Designing a minibinder against the RNA-binding protein Hfq

The target was Hfq from the Terrabacteria group: MKQGNMQDVFLNTLRKNNIFVTVFLMNGFQLKGLIKSYDNYTVLLETEGKQQLIYKHAISTYVPTKTITMDLEE

The starting minibinder was: MKKQVLSLMKKFLVKQYKIVAGDTDKQASKKADGIIKFLKKLPARTVAIILYVTLFIVLTDPKFPEKLKKFARKILRQLIAVVRANS

A model of the two together, with the target as the first chain:
Amino acid sequence: MKQGNMQDVFLNTLRKNNIFVTVFLMNGFQLKGLIKSYDNYTVLLETEGKQQLIYKHAISTYVPTKTITMDLEE
Amino acid sequence: MKKQVLSLMKKFLVKQYKIVAGDTDKQASKKADGIIKFLKKLPARTVAIILYVTLFIVLTDPKFPEKLKKFARKILRQLIAVVRANS
């Protein structure tokens, strides 16, 4: 199983299913929106039609607004 | 299992805030408790997945300090043990 794909599976699950997430930042702020895209170091979050590129190291936690069912067939 | 996973999540979040944001113990705990409040509403399995992904992101991103990665490995080992004990 590819170890790097767990992160991709999680983010892709959020993106694919249009699940709203709260992204908690290291500075204590919250950003809410939809995951539009991501790579190894960044996440593109859409909030109210505006897109923000966020470095993963600035993010503390992603908390989805509803229960996640992940396919862990890795 | 949920209490155990939430405890591990809080330990990691506090350490993360202290190392990355330079927070005091009080500041880090307050931020972590805010996140824990949201996680308590989710099933234990979902919280475990969120913690696993959080740890994995830290372990695979070269921008995170090695001190945090070492702690992340410790928390990951404990998470695996908790999941195994409850499966």

Every structure and effect reported here rests on a computed prediction of the interface, not on a measurement.

Round 1. The mutation F56D replaced a phenylalanine in the binder's third helix that rested against target Gln3 and Gly4. Predicted binding became much stronger, and this design became the current lead. Asp56 only grazed target Gln3, Met6 and Gln7, while elsewhere binder Thr54 gained a hydrogen bond to target Thr61. A small polar side chain probably suited this largely polar stretch of the target better than an aromatic ring.

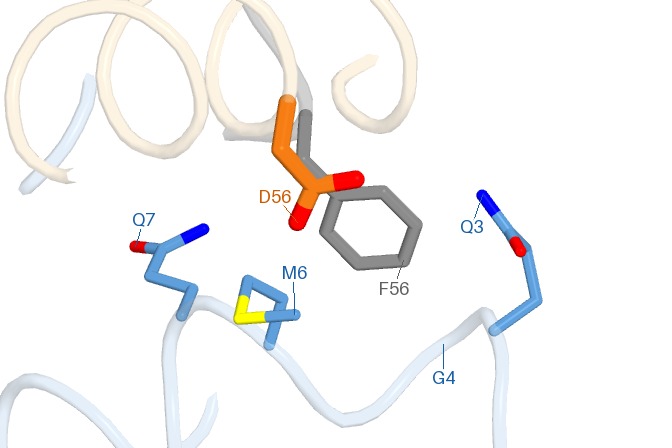
F56D beside target Gln3, Gly4, Met6 and Gln7, with the old side chain in gray, the new one in orange and target residues in blue. These views use one predicted model apiece and draw its polar contacts as dashes; the text goes by what most predictions agree on, which may be fewer bonds.

Round 2. In the binder's second helix, I35V trimmed an isoleucine that touched Phe24 and Thr61 on the target's strands. The calculation favored the change, and it was kept. Valine held both contacts, and nearby binder Phe38 reached target Gln30. Losing one carbon may have let the helix settle more comfortably against the sheet.

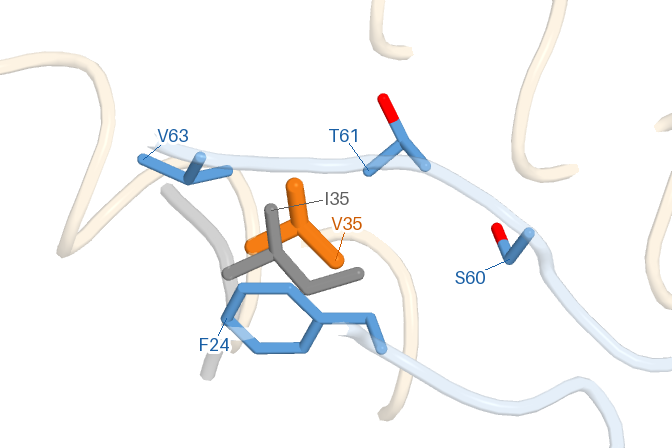
I35V with target Phe24, Ser60, Thr61 and Val63.

Round 3. L59I moved the branch point of a third-helix side chain that only brushed target Gln3. Predicted binding was essentially unchanged, and the current lead stayed. Isoleucine made the same marginal contact, so the target apparently had little way to tell the two isomers apart.

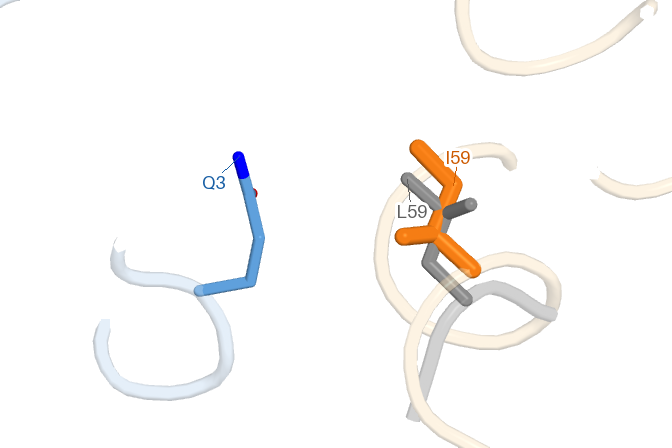
L59I next to target Gln3.

Round 4. D56W put tryptophan in place of binder Asp56, which in the current lead hydrogen-bonded to the backbone of target Gly4. The modelled interaction got much weaker, and aspartate was retained. Tryptophan lay against target Gln7 without that bond, and binder Thr46 and Thr54 lost their hydrogen bonds to target Ile68 and Thr61. The bulky ring probably disturbed the seating of the whole third helix.

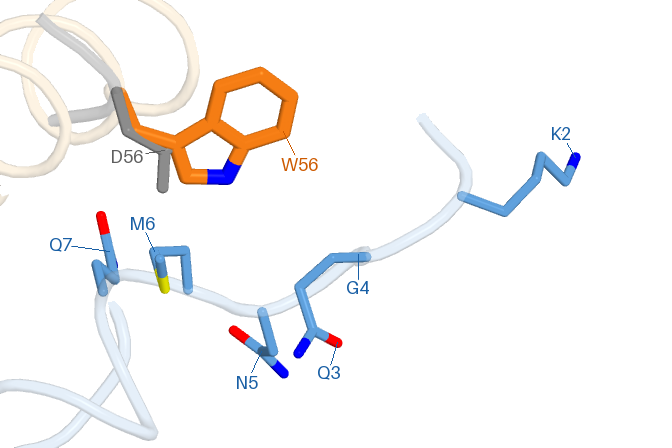
D56W alongside the target segment from Lys2 to Gln7.

Round 5. One position along the helix, I57N exchanged an isoleucine that contacted target Gln7 and Tyr62 for asparagine. This was predicted to improve binding and was carried forward. Asn57 hydrogen-bonded to target Gln7 and to the backbone of target Lys56 and Ile59. An amide can both donate and accept hydrogen bonds, so it likely satisfied polar groups that a hydrocarbon could only cover.

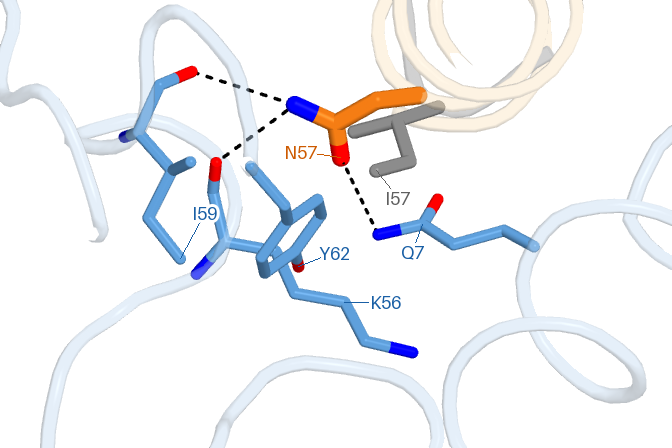
I57N among target Gln7, Lys56, Ile59 and Tyr62.

Round 6. Q16H, V35Y, F38E and I49L came together. In the binder's first helix, Gln16 had touched target Met26 and hydrogen-bonded to Ser60. Binder Val35 and Phe38 had shared target Phe24, and Ile49 in the third helix had met target Phe10, Ile68 and Met70. The set was strongly disfavored by the calculation and was dropped. No reliable bound arrangement emerged, so there were no new contacts to interpret. Crowding by Tyr35 is plausible, but no single mutation can be blamed.

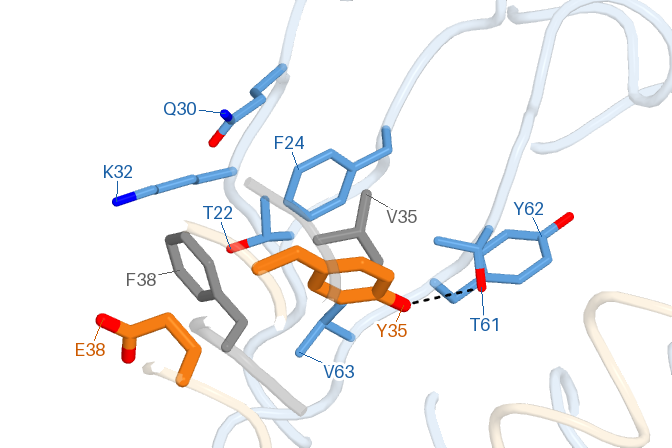
V35Y and F38E with target residues including Phe24, Gln30, Thr61 and Val63.

Round 7. F38E was next combined with I50V, D61N and I80N. Binder Phe38 had leaned on target Phe24, and third-helix Ile50 on target Pro64. Asp61, in a binder loop, had skimmed target His57, while Ile80 in the fourth helix had no lasting contact. Predicted binding was stronger, and all four entered the current lead. Val50 still met target Pro64, Glu38 and Asn61 made only glancing contacts, and Asn80 made none. These contacts do not explain the gain, though they suggest that the ring at position 38 was dispensable.

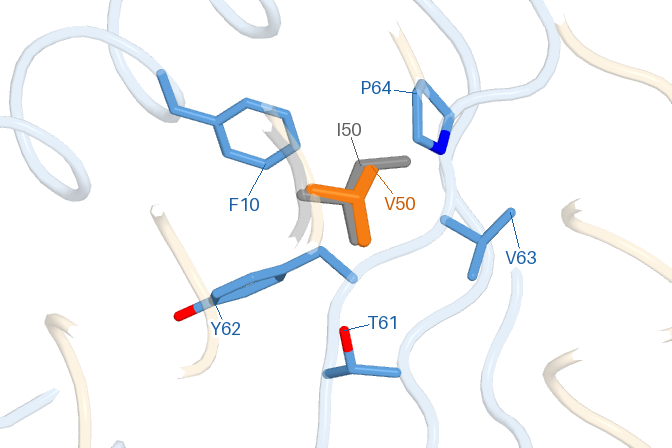
I50V with target Phe10 and the stretch from Thr61 to Pro64.

Round 8. K63R swapped one positive residue for another in the binder loop lying against target His57. The modelled interaction was about as strong as before, and lysine stayed. Arginine touched the same histidine, and its larger charged group apparently found no additional partner.

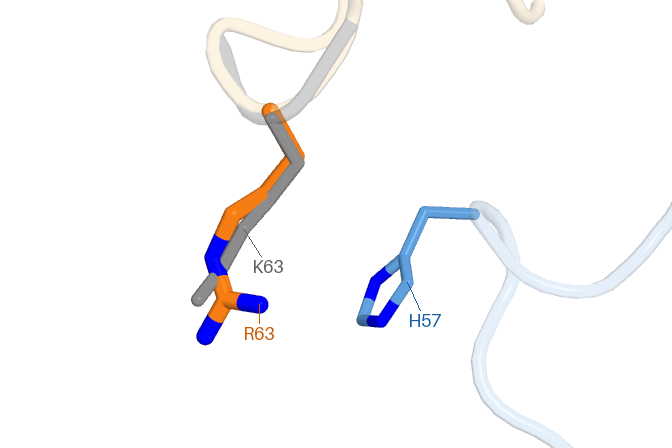
K63R beside target His57.

Round 9. Q78E placed a negative charge in the binder's fourth helix, where glutamine had no consistent contact with the target. The calculation was indifferent, and the mutation was not kept. Glutamate also stayed clear of the target, which probably accounts for the result.

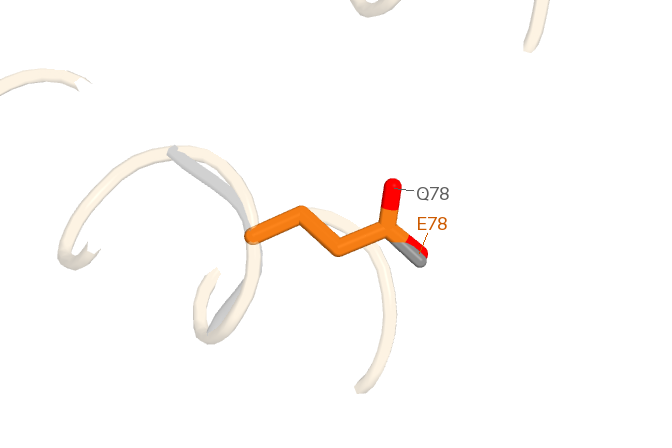
Q78E, with no target residue close enough to be drawn.

Round 10. V53L, D56I, L59Y and L76K altered the binder face nearest the target's N-terminus. Val53 had touched target Gln7, Phe10 and Tyr62, and Asp56 by now hydrogen-bonded to the backbone of target Gly4, Met6 and Gln7. Both leucines had contacted target Gln3. The combination was predicted to impair binding and was set aside. Ile56 touched target Gln3 and Met6 without the backbone bonds, Leu53 traded target Tyr62 for Met6, and Tyr59 stayed on Gln3 while Lys76 left it. Losing polarity at position 56 may have contributed, but its effect was not isolated.

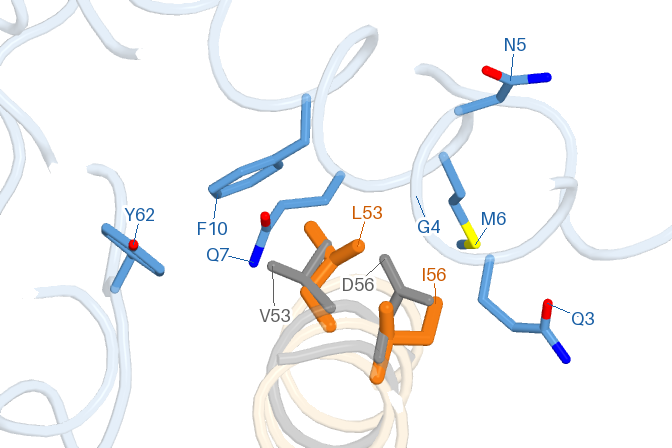
D56I and V53L with target Gln3 through Gln7, Phe10 and Tyr62.

Round 11. V53G removed the third-helix side chain that sat against target Gln7, Phe10 and Tyr62. Predicted binding was weaker, so valine remained. Glycine scarcely reached target Met6 and Gln7 and lost both aromatic neighbours. It probably left a gap in the hydrophobic packing, and its flexibility may also have made the helix less stable.

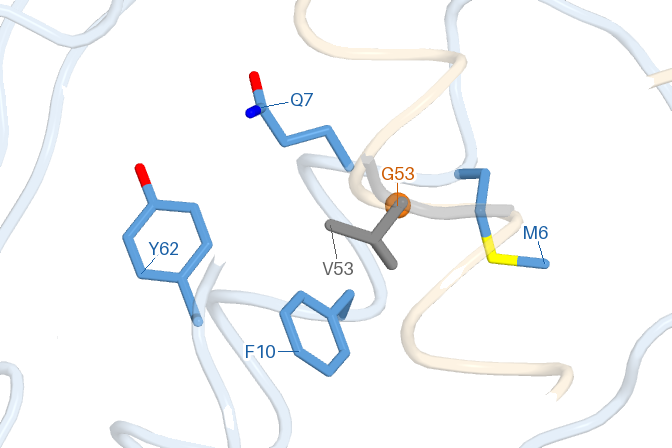
V53G with target Met6, Gln7, Phe10 and Tyr62.

Round 12. Near the start of the binder's third helix, R45N shortened an arginine that reached target Leu72. Predicted binding hardly moved, and the current lead was unchanged. Asparagine had no persistent target contact, suggesting that this touch near the target's C-terminal end was worth little.

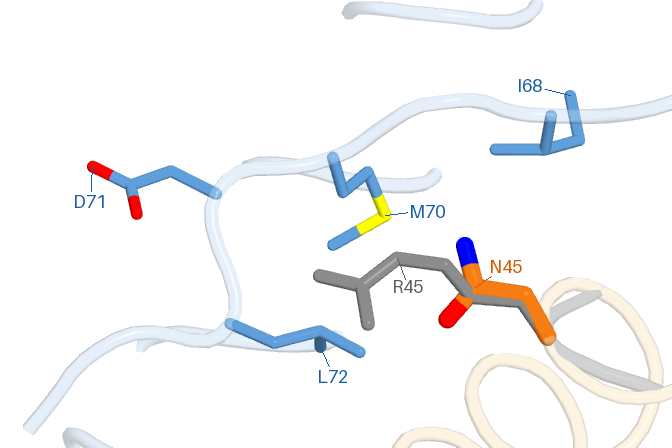
R45N near target Ile68, Met70, Asp71 and Leu72.

Round 13. Y17F, V35I, Y52F and L76A changed one residue in each binder helix. Tyr17 had touched target Met26 and hydrogen-bonded to Ser60, and Val35 had met target Phe24 and Thr61. Tyr52 had contacted target Met6 and Leu72, and Leu76 target Gln3. The modelled interaction stayed about level, and none was adopted. Phe17 kept its packing without the hydrogen bond, Ile35 kept both partners, Phe52 kept only Met6, and Ala76 lost contact. Neither tyrosine hydroxyl seemed essential, although opposing effects could have cancelled, since valine had outperformed isoleucine at position 35 in round 2.

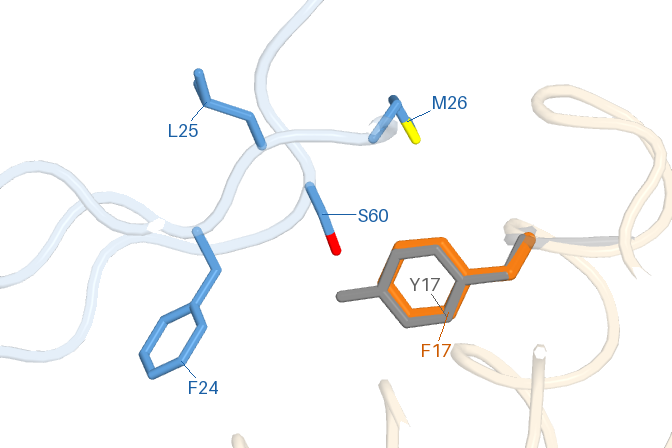
Y17F with target Phe24, Leu25, Met26 and Ser60.

Round 14. V50M lengthened the binder side chain that rested on target Pro64. The calculation showed no clear preference, and valine was retained. Methionine reached target Phe10 and Tyr62 as well as Pro64, but neighbouring binder Ile49 lost its own contact with Phe10. The longer chain may simply have redistributed the packing within this hydrophobic patch.

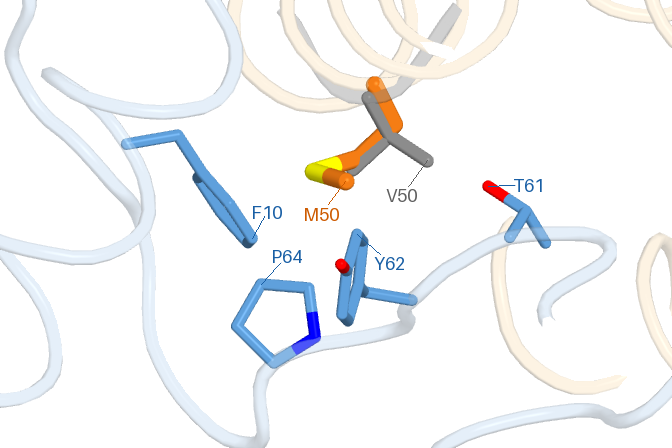
V50M with target Phe10, Thr61, Tyr62 and Pro64.

Round 15. Q16E, V35F, E38I and T46Q were tested as a group. Binder Gln16 had hydrogen-bonded to both the side chain and backbone of target Ser60. Val35 had sat on target Phe24 and Thr61, Glu38 had grazed target Phe24 and Val63, and Thr46 had touched target Thr67 and bonded to the Ile68 backbone. Predicted binding was far weaker, and the group was discarded. Glu16 lost the backbone bond, whereas Gln46 preserved threonine's contacts. Phe35 added target Val63 and Ile38 settled on Phe24, but binder Leu42 and Val50 both lost target Pro64. As in round 6, a ring at position 35 might have wedged the surfaces apart, though both rounds also changed Gln16.

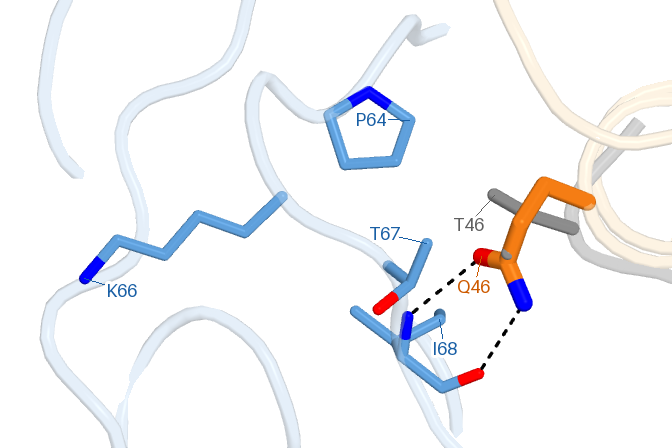
T46Q with target Pro64, Lys66, Thr67 and Ile68.

Round 16. D56T substituted threonine for the binder aspartate that bonded to the backbone of target Gly4, Met6 and Gln7. Predicted binding was comparable, and aspartate stayed. Threonine lay against target Asn5 and Gln7 without those hydrogen bonds. Given the results with phenylalanine and tryptophan, small size and polarity probably mattered more here than the charge or any particular bond.

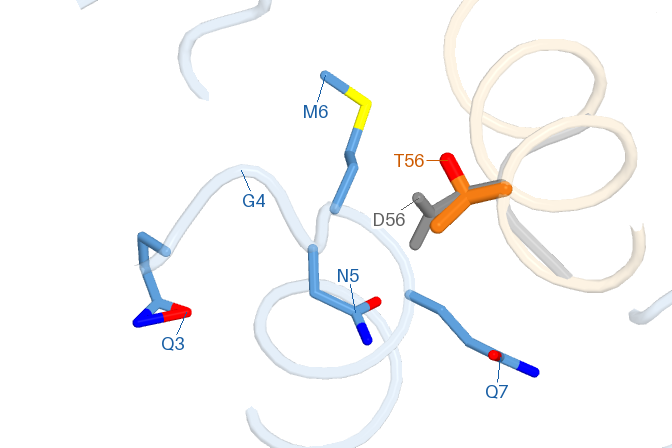
D56T alongside target Gln3 through Gln7.

Round 17. K63Q removed the charge from the binder loop residue touching target His57. The mutation was neutral in the calculation and was not carried forward. Glutamine maintained the contact, as arginine had, so this position appeared to accept long polar side chains with or without a positive charge.

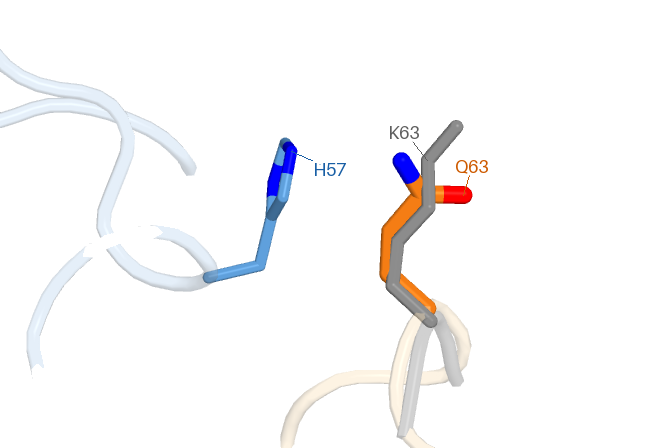
K63Q beside target His57.

Round 18. Y17I replaced the first-helix tyrosine that lay against target Met26 and hydrogen-bonded to Ser60. The modelled interaction changed little, and the current lead stood. Isoleucine made only faint contact with either residue, while binder Gln16 packed more closely on Ser60. That neighbour may have compensated, or the tyrosine may have contributed less than its contacts implied.

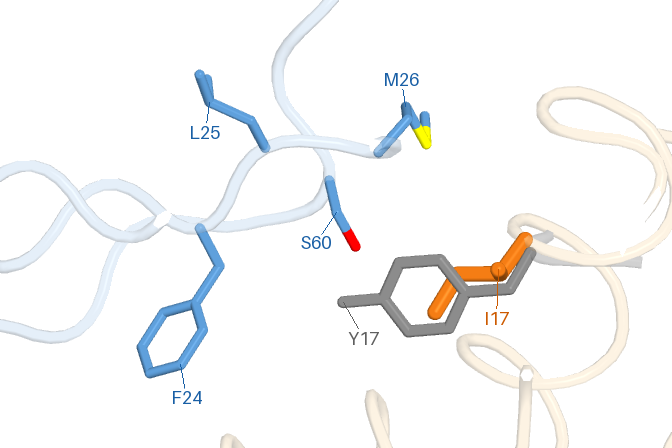
Y17I with target Phe24, Leu25, Met26 and Ser60.

The best design overall was the one from round 7, with much stronger predicted binding than the start and a confidently modelled interface. It carried I35V, F38E, I50V, F56D, I57N, D61N and I80N.

Its sequence was: MKKQVLSLMKKFLVKQYKIVAGDTDKQASKKADGVIKELKKLPARTVAIVLYVTLDNVLTNPKFPEKLKKFARKILRQLNAVVRANS

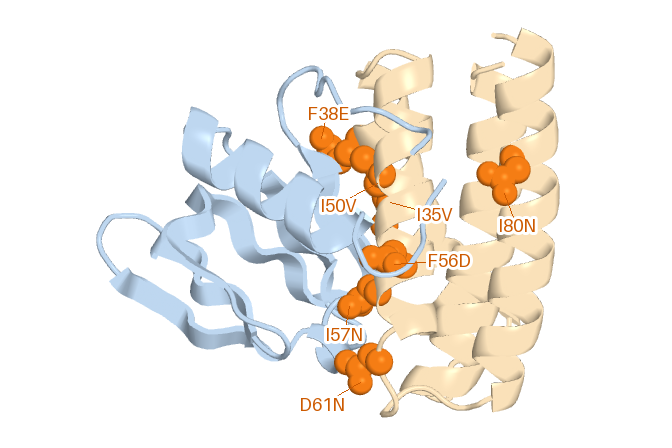
The whole final complex, with the target in pale blue, the binder in pale orange and side chains that differ from the start as orange spheres.

Against Hfq, the predictions favored a binder whose third helix was polar at one end of its contact face and hydrophobic in the middle. Binder position 56 did best with a small polar residue, aspartate or threonine, beside the target segment from Gly4 to Gln7. Position 57 favored asparagine, which bonded to target Gln7 and the backbone of Lys56 and Ile59. Binder Ile49, Val50 and Val53 covered the hydrophobic target surface around Phe10, Tyr62, Pro64 and Ile68, with methionine also tolerated at position 50. Against target Phe24 and Thr61, a compact valine was preferred at binder position 35.

Binder Gln16, Thr46 and Thr54 added hydrogen bonds to target Ser60, Ile68 and Thr61, although none was tested alone. Binder positions 17, 45, 59, 63 and 78 accepted the single substitutions tried. The predictions argued against large aromatic residues at position 56, against glycine at position 53 and, more tentatively because other mutations came along, against aromatic rings at position 35.